The target is the Replication-relaxation protein from Rubripirellula.

Target sequence: MARRKPTQHNRAVRGKTMDRDLEILDHVRVYGLTTRDVLHRLFFDDSQLNAVTKVTTRLIRNGLLERHKIDHESVYYSYGPAACDYFGYSRNRTGGFGSQALPTRLAILEYCSAEPQIREKLTRGKIDKTQPKLLAKKVDAKNYFLEVDPELGTKRLGLIVVCLGGPVDHAARKCKAEIDKRLEVPAFQQLIENRLFFIVMLTPSQAKADTLAASIKRRQFPVSVRVEPSRWLETFAI

Starting binder sequence: MSVRARIAILKLEVRRLRRARGNGVRGRLKVRLKNRVLYAVITLTDPDVEVVYTREFSFSPDDVDDDDFDLEFDF

Backbone model:
Amino acid sequence: MARRKPTQHNRAVRGKTMDRDLEILDHVRVYGLTTRDVLHRLFFDDSQLNAVTKVTTRLIRNGLLERHKIDHESVYYSYGPAACDYFGYSRNRTGGFGSQALPTRLAILEYCSAEPQIREKLTRGKIDKTQPKLLAKKVDAKNYFLEVDPELGTKRLGLIVVCLGGPVDHAARKCKAEIDKRLEVPAFQQLIENRLFFIVMLTPSQAKADTLAASIKRRQFPVSVRVEPSRWLETFAI
Amino acid sequence: MSVRARIAILKLEVRRLRRARGNGVRGRLKVRLKNRVLYAVITLTDPDVEVVYTREFSFSPDDVDDDDFDLEFDF
């Protein structure tokens, strides 16, 4: 009686040789989604925007990406079933994002990809490989990035905290909670002592950003906090 | 409106925002022109907190005489 062979693992990123399709798919792996403007900025800088359309259409035809609407005039892309099969992921990565998660994911994508020369979004896998002492039971590893200071060349670890609705004092307490969790971890204590860890608070509006910044200043946190509005969160502005 | 005029207005905005936040605040304006879109980032920084303001301005072909650029100003 013959046994069926199990499904083989798809190869990850090619070793020393990477092509643009694999770079795009790895970028979508890191963020969970992308947009035409982000793809154009990152991978098609010298090309017309319709070059993005040609490549995304081919990747969608091959089942590697899925296209979803943001609104009447814009779309985003996520993994299709073939990309999940190729990289050995659950099909749960398909089907797009719900209306409450999508603004958060777009805000993080836009923030990190706006400065690709100095910002690198980190995955849990990357942290496990390069700085495993930062992986502790009490702390979430989902929204880290590295930022290079362009004047000093110093790399800092940033944590992105997305603020949706509600009072700004709630956002400030959330910021404090994320700091307090990390003060219990020796590797984070070292980063904080050396001024190598900071927080980015993404807000629905400039008015909320201004009010939150004042609240954070009064609280005297042991880490620097950046406060920035995101256009992708504006539906939560009041 | 020309790109140069927009940057002059942005410099005034940085000075206004810096003054409103108070003493000891450093201001920075980064501008980048690409494909007739001016991307501007204003940063107001003190030791405890940094606030970032982002602006975008599209220009018609008739309003842009400049090559693409990336510039930074301190206040």
């Amino acid at each position: 009686m013959a046994r069926r062979k199990p499904t083989q693992h798809n190869r990850a990123v090619r070793g020393k040789t990477m092509d643009r399709d694999l770079e795009i798919l790895d970028h979508v792996r890191v963020y969970g989604l992308t947009t035409r403007d982000v793809l154009h900025r990152l991978f098609f800088d010298d090309s017309q925007l319709n070059a993005v359309t040609k490549v995304t259409t081919r990747l969608i035809r091959n089942g590697l990406l899925e296209r979803h609407k943001i609104d009447h005039e814009s779309v985003y892309y996520s993994y299709g079933p073939a990309a999940c099969d190729y990289f050995g992921y659950s099909r749960n990565r398909t089907g797009g994002f719900g209306s409450q998660a999508l603004p958060t994911r777009l805000a993080i994508l836009e923030y990190c990809s706006a400065e690709p020369q100095i910002r690198e979004k980190l995955t849990r896998g990357k942290i496990d490989k390069t700085q495993p002492k930062l992986l502790a039971k009490k702390v979430d590893a989902k929204n880290y990035f590295l930022e290079v200071d362009p004047e000093l060349g110093t790399k800092r670890l940033g944590l992105i905290v997305v603020c949706l609705g509600g009072p700004v004092d709630h956002a400030a307490r959330k910021c404090k909670a994320e700091i307090d969790k990390r003060l219990e971890v020796p590797a984070f204590q070292q980063l904080i002592e050396n001024r190598l860890f900071f927080i980015v608070m993404l807000t629905p509006s400039q008015a909320k950003a201004d009010t939150l910044a004042a609240s954070i200043k009064r609280r005297q946190f042991p880490v620097s906090v950046r406060v920035e509005p995101s256009r992708w969160l504006e539906t939560f502005a009041i | 409106m020309s790109v140069r005029a927009r940057i002059a207005i942005l410099k005034l905005e940085v000075r206004r925002l810096r003054r409103a936040r108070g003493n000891g605040v450093r201001g920075r304006l980064k501008v980048r022109l690409k494909n007739r879109v001016l991307y501007a980032v204003i940063t107001l920084t003190d030791p405890d907190v940094e606030v970032v303001y982002t602006r975008e301005f599209s220009f018609s072909p008739d309003d842009v005489d400049d090559d693409d650029f990336d510039l930074e100003f301190d206040f």

Nothing here is measured at the bench: every structure and every effect on binding is a model's prediction.

The first candidate combines p.Arg21Tyr, p.Asp48Gln and p.Val52Asp. In the starting binder, our initial baseline, helix residue Arg21 has no stable target contact. Loop residue Asp48 forms a salt bridge with target Lys217 and a backbone hydrogen bond with Val225. Val52, on the binder's third strand, rests against target Arg226 and Glu228 and pairs backbones with Val227. The predicted effect is negative, and no reliable bound arrangement emerges. Placing aspartate beside target Glu228 may cause repulsion, but no single substitution can be blamed.

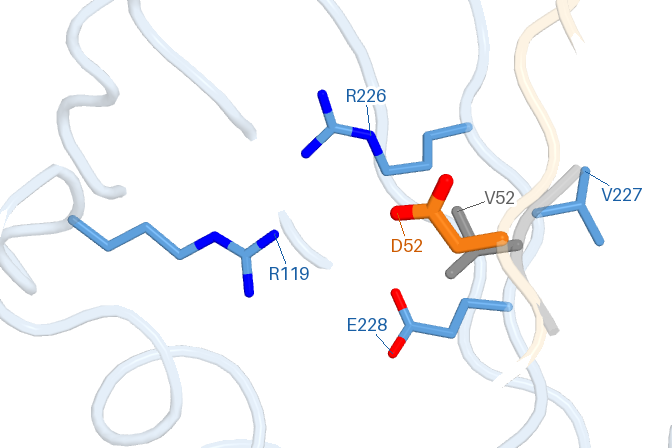
The p.Val52Asp substitution overlaid on the baseline pose, with the old side chain gray, the new one orange, and target Arg119, Arg226, Val227 and Glu228 blue. Dashes in these pictures mark polar contacts in a single prediction; the description keeps to bonds found in a majority of the models.

Next, p.Lys34Arg alters a first-strand lysine that forms a salt bridge with target Asp45. The predicted effect is neutral, so the baseline stands. Arginine keeps the charge but finds no lasting partner, which suggests that this bridge contributes little.

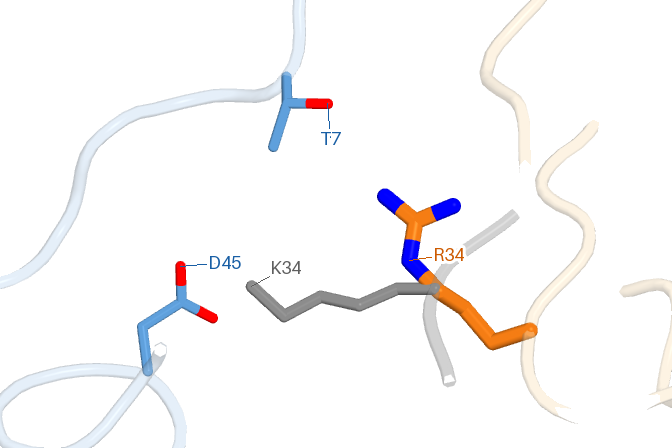
The p.Lys34Arg substitution with target Thr7 and Asp45.

On the third strand, p.Thr54Arg replaces a threonine with no consistent target contact. This has a negative predicted effect and is set aside. The binder cannot be placed with confidence, and the contacts offer no explanation.

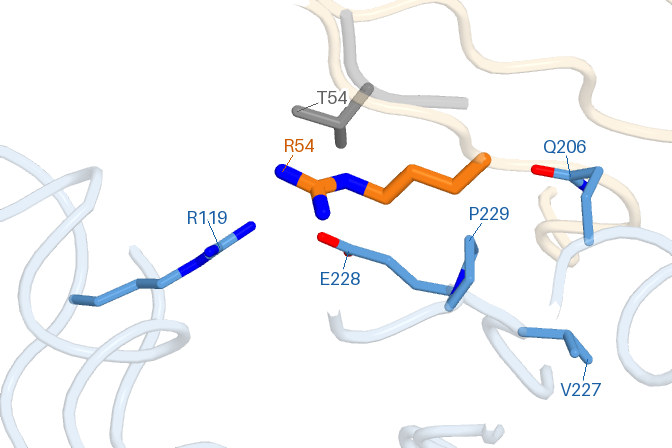
An overlay of p.Thr54Arg on the baseline pose, near target Arg119, Glu228 and Pro229.

With p.Asp48Trp, an aromatic side chain replaces the loop aspartate that pairs with target Lys217 and bonds to the Val225 backbone. The predicted effect is strongly positive, and this candidate becomes the baseline. Trp48 keeps the backbone bond and lies against target Lys217 and Gln220. Binder Val49 gains contact with target Ile216, while binder Lys30 loses its salt bridge to target Glu115. The broad ring probably helps by covering the carbon-rich stems of the lysine and glutamine.

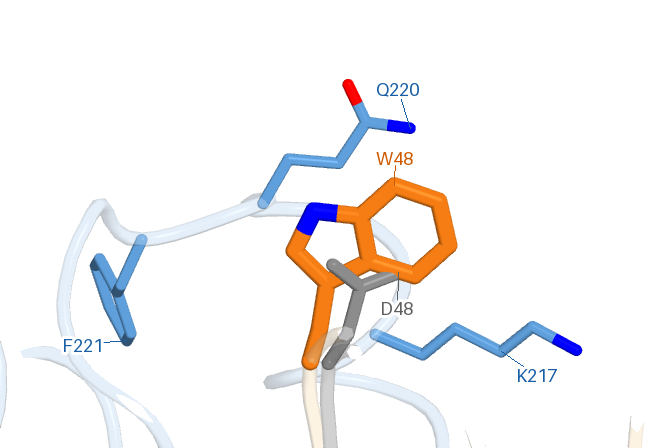
The p.Asp48Trp substitution beside target Lys217, Gln220 and Phe221.

The substitution p.Trp48Ala trades that ring, resting on target Lys217 and Gln220, for a methyl group. Its predicted effect is strongly negative, with no dependable complex. Alanine presumably offers neither tryptophan's surface nor a polar group to compensate, and Trp48 stays.

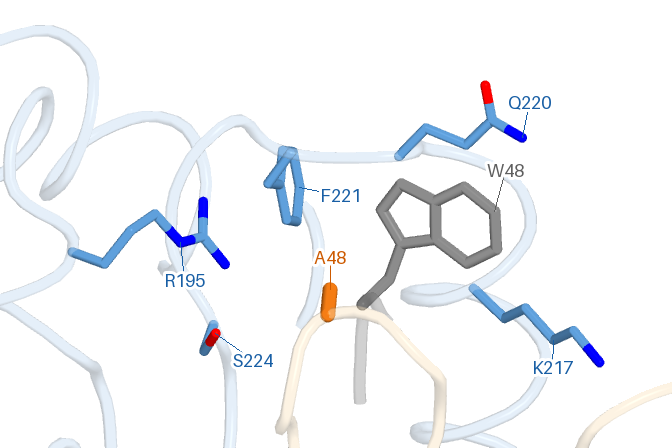
An overlay of p.Trp48Ala on the baseline pose, near target Lys217, Gln220 and Phe221.

Three neighbours change in p.Trp48Leu, p.Val49Ile and p.Glu50Asp. In the baseline, Trp48 covers target Lys217 and Gln220, and Val49 meets target Ala213 and Ile216. Binder Glu50 pairs backbones with target Val225 and Val227 and forms a salt bridge with Arg226. Together the substitutions have a strongly negative predicted effect, leaving the binder's placement uncertain. Even conservative exchanges alter shape and reach, so disturbed packing or a shortened acid could each contribute.

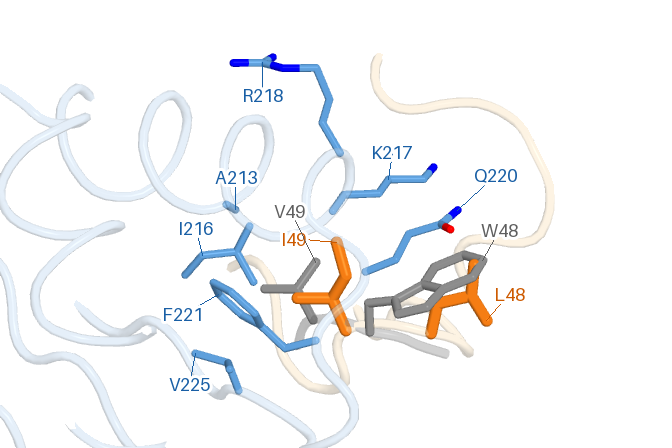
The p.Trp48Leu and p.Val49Ile substitutions overlaid on the baseline pose, near target Ala213, Ile216, Lys217 and Gln220.

In the loop, p.Pro47Leu replaces a proline that only grazes target Arg195 and Ser224. The predicted effect is large and negative, and no convincing pose results. With so little direct contact at stake, leucine may instead favor a loop shape that misplaces its neighbours.

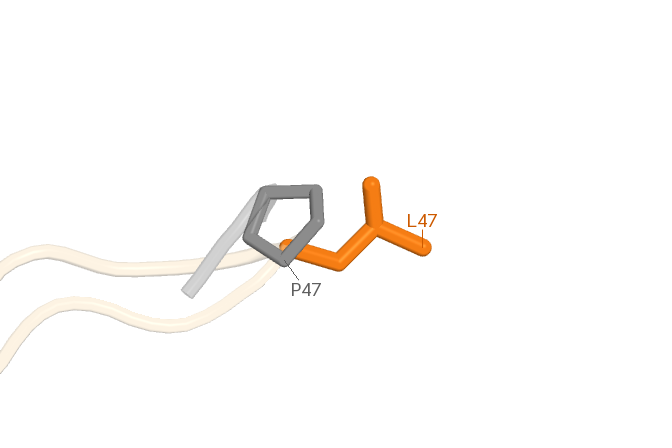
An overlay of p.Pro47Leu on the baseline pose, with no target residue near enough to draw.

Another candidate carries p.Val25Gln, p.Glu50Leu and p.Tyr53His. Binder loop residue Val25 brushes target Lys217, and Glu50 bonds to target Val225, Arg226 and Val227. Tyr53, on the third strand, sits against target Gln206 and Pro229 and hydrogen-bonds to Asp210. For this trio the predicted effect is strongly negative, and the complex is unresolved. Leucine cannot form a salt bridge and histidine has less reach than tyrosine, though neither possible cause is isolated.

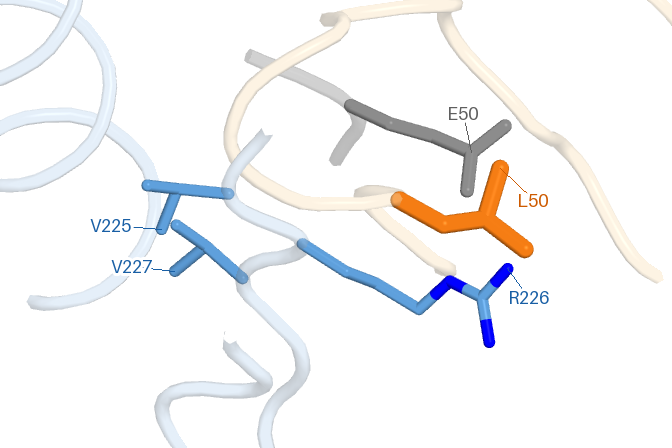
An overlay of p.Glu50Leu on the baseline pose, with target Val225, Arg226 and Val227.

Now p.Thr54Arg is applied to the Trp48 baseline, where Thr54 still lacks a regular partner. The predicted effect is positive, and Arg54 is carried forward. It forms salt bridges with target Glu115 and Glu228, despite the like charge of nearby Arg119. The same substitution was unfavorable in the starting binder, so perhaps it pays off only once the loop is better anchored. A result in one background need not transfer to another.

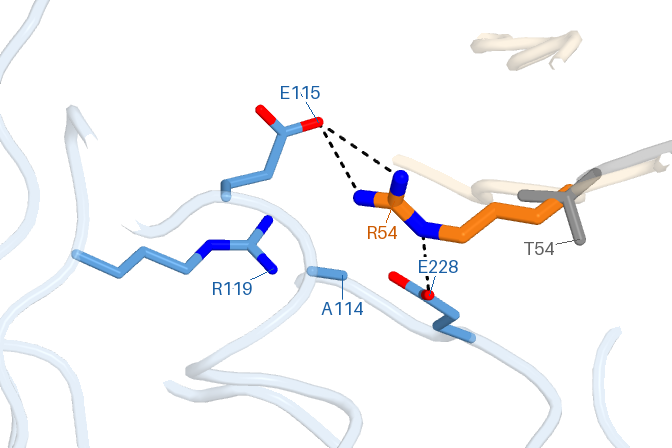
The p.Thr54Arg substitution among target Ala114, Glu115, Arg119 and Glu228.

In the helix, p.Arg21Lys exchanges an arginine in glancing contact with target Lys217. The predicted effect is negligible, and the baseline is retained. Lys21 forms a salt bridge with target Asp210, and binder Tyr53 shifts its packing from target Pro229 to Asp210. Meanwhile, binder Arg54 loses its bridge to target Glu115, and Arg55 its hydrogen bond to target Gln206. Gains and losses plausibly cancel.

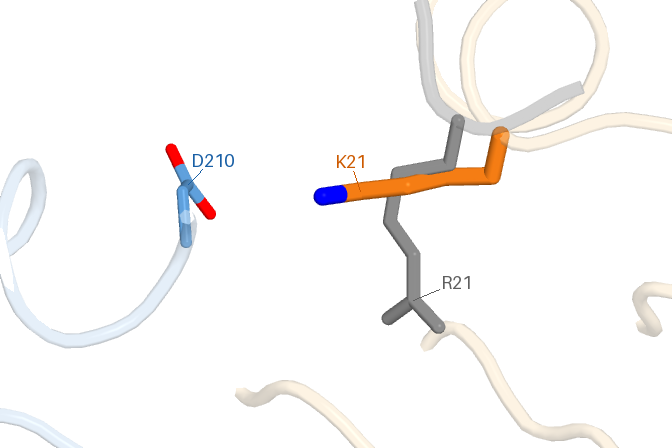
The p.Arg21Lys substitution with target Asp210.

The substitution p.Arg54Tyr puts an uncharged ring where arginine bridges target Glu115 and Glu228 near Arg119. With an essentially neutral predicted effect, it is not adopted. Tyr54 leans on target Glu228 and hydrogen-bonds to it, while several other contacts rearrange. These interactions, with relief from charge repulsion, may offset the lost salt bridges.

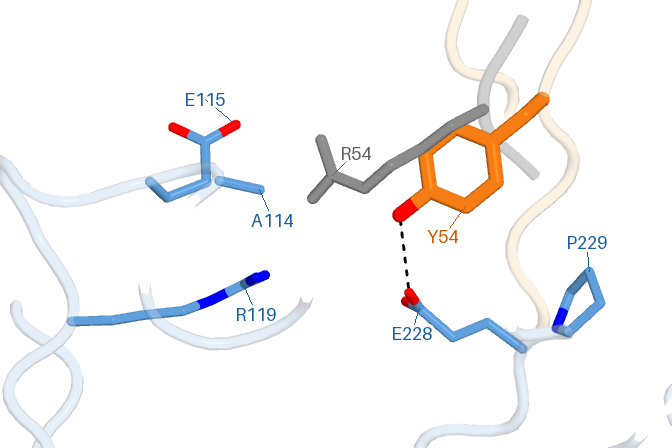
The p.Arg54Tyr substitution near target Glu115, Arg119, Glu228 and Pro229.

On the second strand, p.Asp46Arg reverses the charge of an aspartate that nestles against target Lys217 and forms a salt bridge with it. The predicted effect is strongly negative. No trustworthy pose is found, possibly because two positive side chains would now face each other.

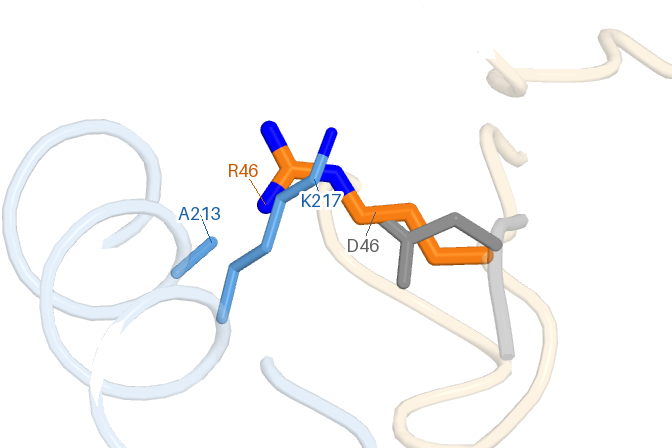
An overlay of p.Asp46Arg on the baseline pose, with target Ala213 and Lys217.

At the same position, p.Asp46Gly removes the side chain that meets target Lys217. Here too the predicted effect is strongly negative, without a settled complex. Repulsion cannot explain this one, so lost contact or a more flexible strand is a likelier cause.

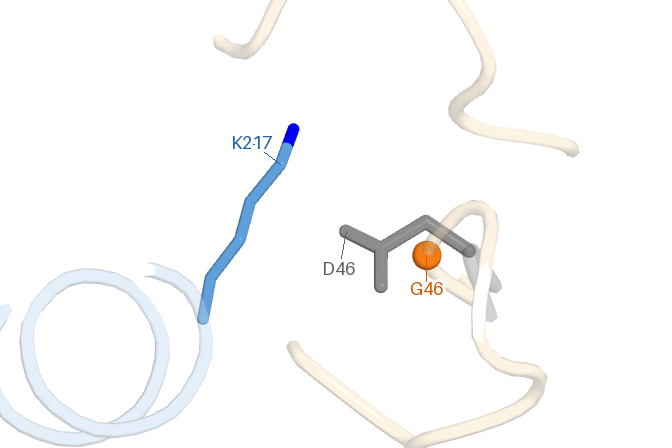
An overlay of p.Asp46Gly on the baseline pose, with target Lys217.

The next candidate joins p.Lys34Arg, p.Pro47Gly and p.Trp48Asn. Beforehand, Lys34 bridges to target Asp45, Pro47 skims target Arg195 and Ser224, and Trp48 covers target Lys217 and Gln220 while bonding to the Val225 backbone. The predicted effect is positive, and all three enter the baseline. Asn48 keeps that bond, adds hydrogen bonds to the backbone of target Phe221 and Val223, and touches Ser224. Binder Glu50 gains packing against target Arg226, Gly47 only brushes target Lys217, and Arg34 has no stable contact. Glycine may let the loop turn so that asparagine's amide reaches the target backbone, but neither loop substitution is tested alone.

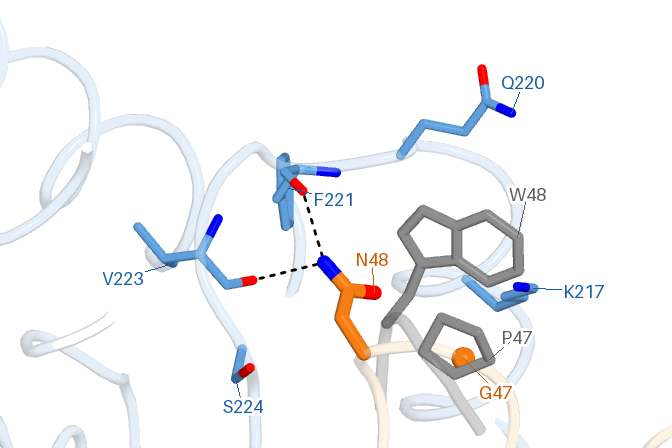
The p.Trp48Asn and p.Pro47Gly substitutions near target Lys217, Phe221, Val223 and Ser224.

Then come p.Leu17Thr, p.Asn48Leu and p.Glu50Leu together. Binder helix residue Leu17 scarcely reaches target Gln206, Asn48 bonds to target Phe221, Val223 and Val225, and Glu50 engages target Val225, Arg226 and Val227. The combined predicted effect is strongly negative, with no clear binding geometry. Leucine side chains cannot supply the polar bonds of Asn48 or Glu50, a plausible cause, although the individual contributions are unknown.

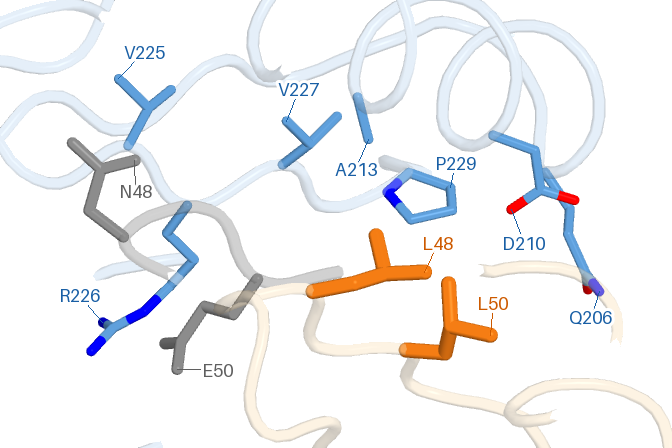
The p.Glu50Leu and p.Asn48Leu substitutions overlaid on the baseline pose, near target Ala213, Val225, Arg226 and Val227.

With p.Asp46Phe, a hydrophobic ring replaces the aspartate paired with target Lys217. The predicted effect is about neutral, so Asp46 remains. Phe46 lies against target Ala213 and Lys217, and binder Arg21 gains a hydrogen bond to the backbone of target Asp210. Binder Asn48 and Arg55 lose their contacts with target Ser224 and Gln206, respectively. Packing apparently can stand in for this salt bridge, whereas glycine offers neither and arginine brings an unsuitable charge.

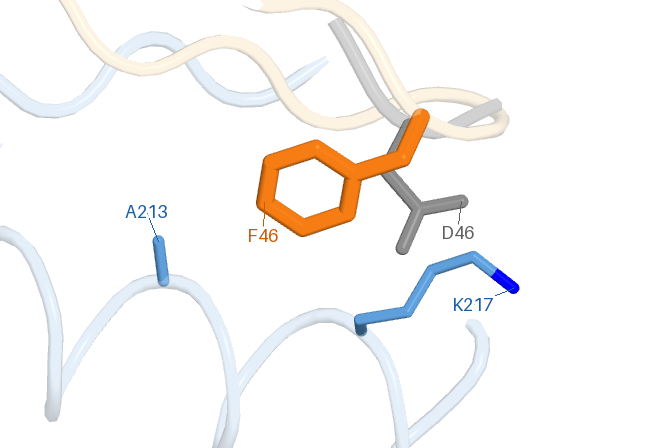
The p.Asp46Phe substitution beside target Ala213 and Lys217.

The best design overall carries p.Lys34Arg, p.Pro47Gly, p.Asp48Asn and p.Thr54Arg relative to the start. Their joint predicted effect is strongly positive, and the interface is modelled with confidence.

Final binder sequence: MSVRARIAILKLEVRRLRRARGNGVRGRLKVRLRNRVLYAVITLTDGNVEVVYRREFSFSPDDVDDDDFDLEFDF

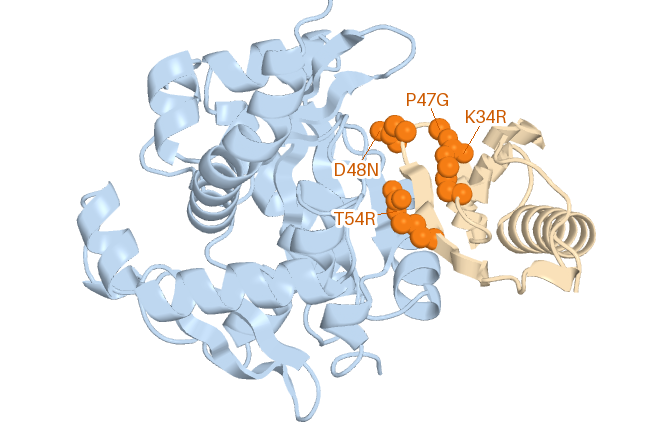
The final complex, with the target pale blue, the binder pale orange and side chains that differ from the start as orange spheres.

The predictions favor a binder whose residues 48, 50 and 52 pair backbones with the target strand at Val225 and Val227. Along this stretch, they favor compact, hydrophobic Val49 against target Ala213, Ile216 and Lys217, acidic Glu50 facing target Arg226, and Val52 against target Arg226 and Glu228. Aromatic Tyr53 meets target Gln206 and Pro229 and bonds to Asp210. These four side chains are varied only in combinations, so their individual requirements are less certain.

At binder position 48, the favored options are tryptophan for packing or asparagine, alongside Gly47, for hydrogen bonding. With that loop anchored, position 54 suits arginine or tyrosine reaching target Glu228. Position 46 suits aspartate or phenylalanine against target Lys217, while lysine and arginine appear interchangeable at binder positions 21 and 34. The predictions argue against arginine or glycine at 46, leucine at 47 and alanine at 48, and more tentatively against leucine at 48 or 50 and aspartate at 52.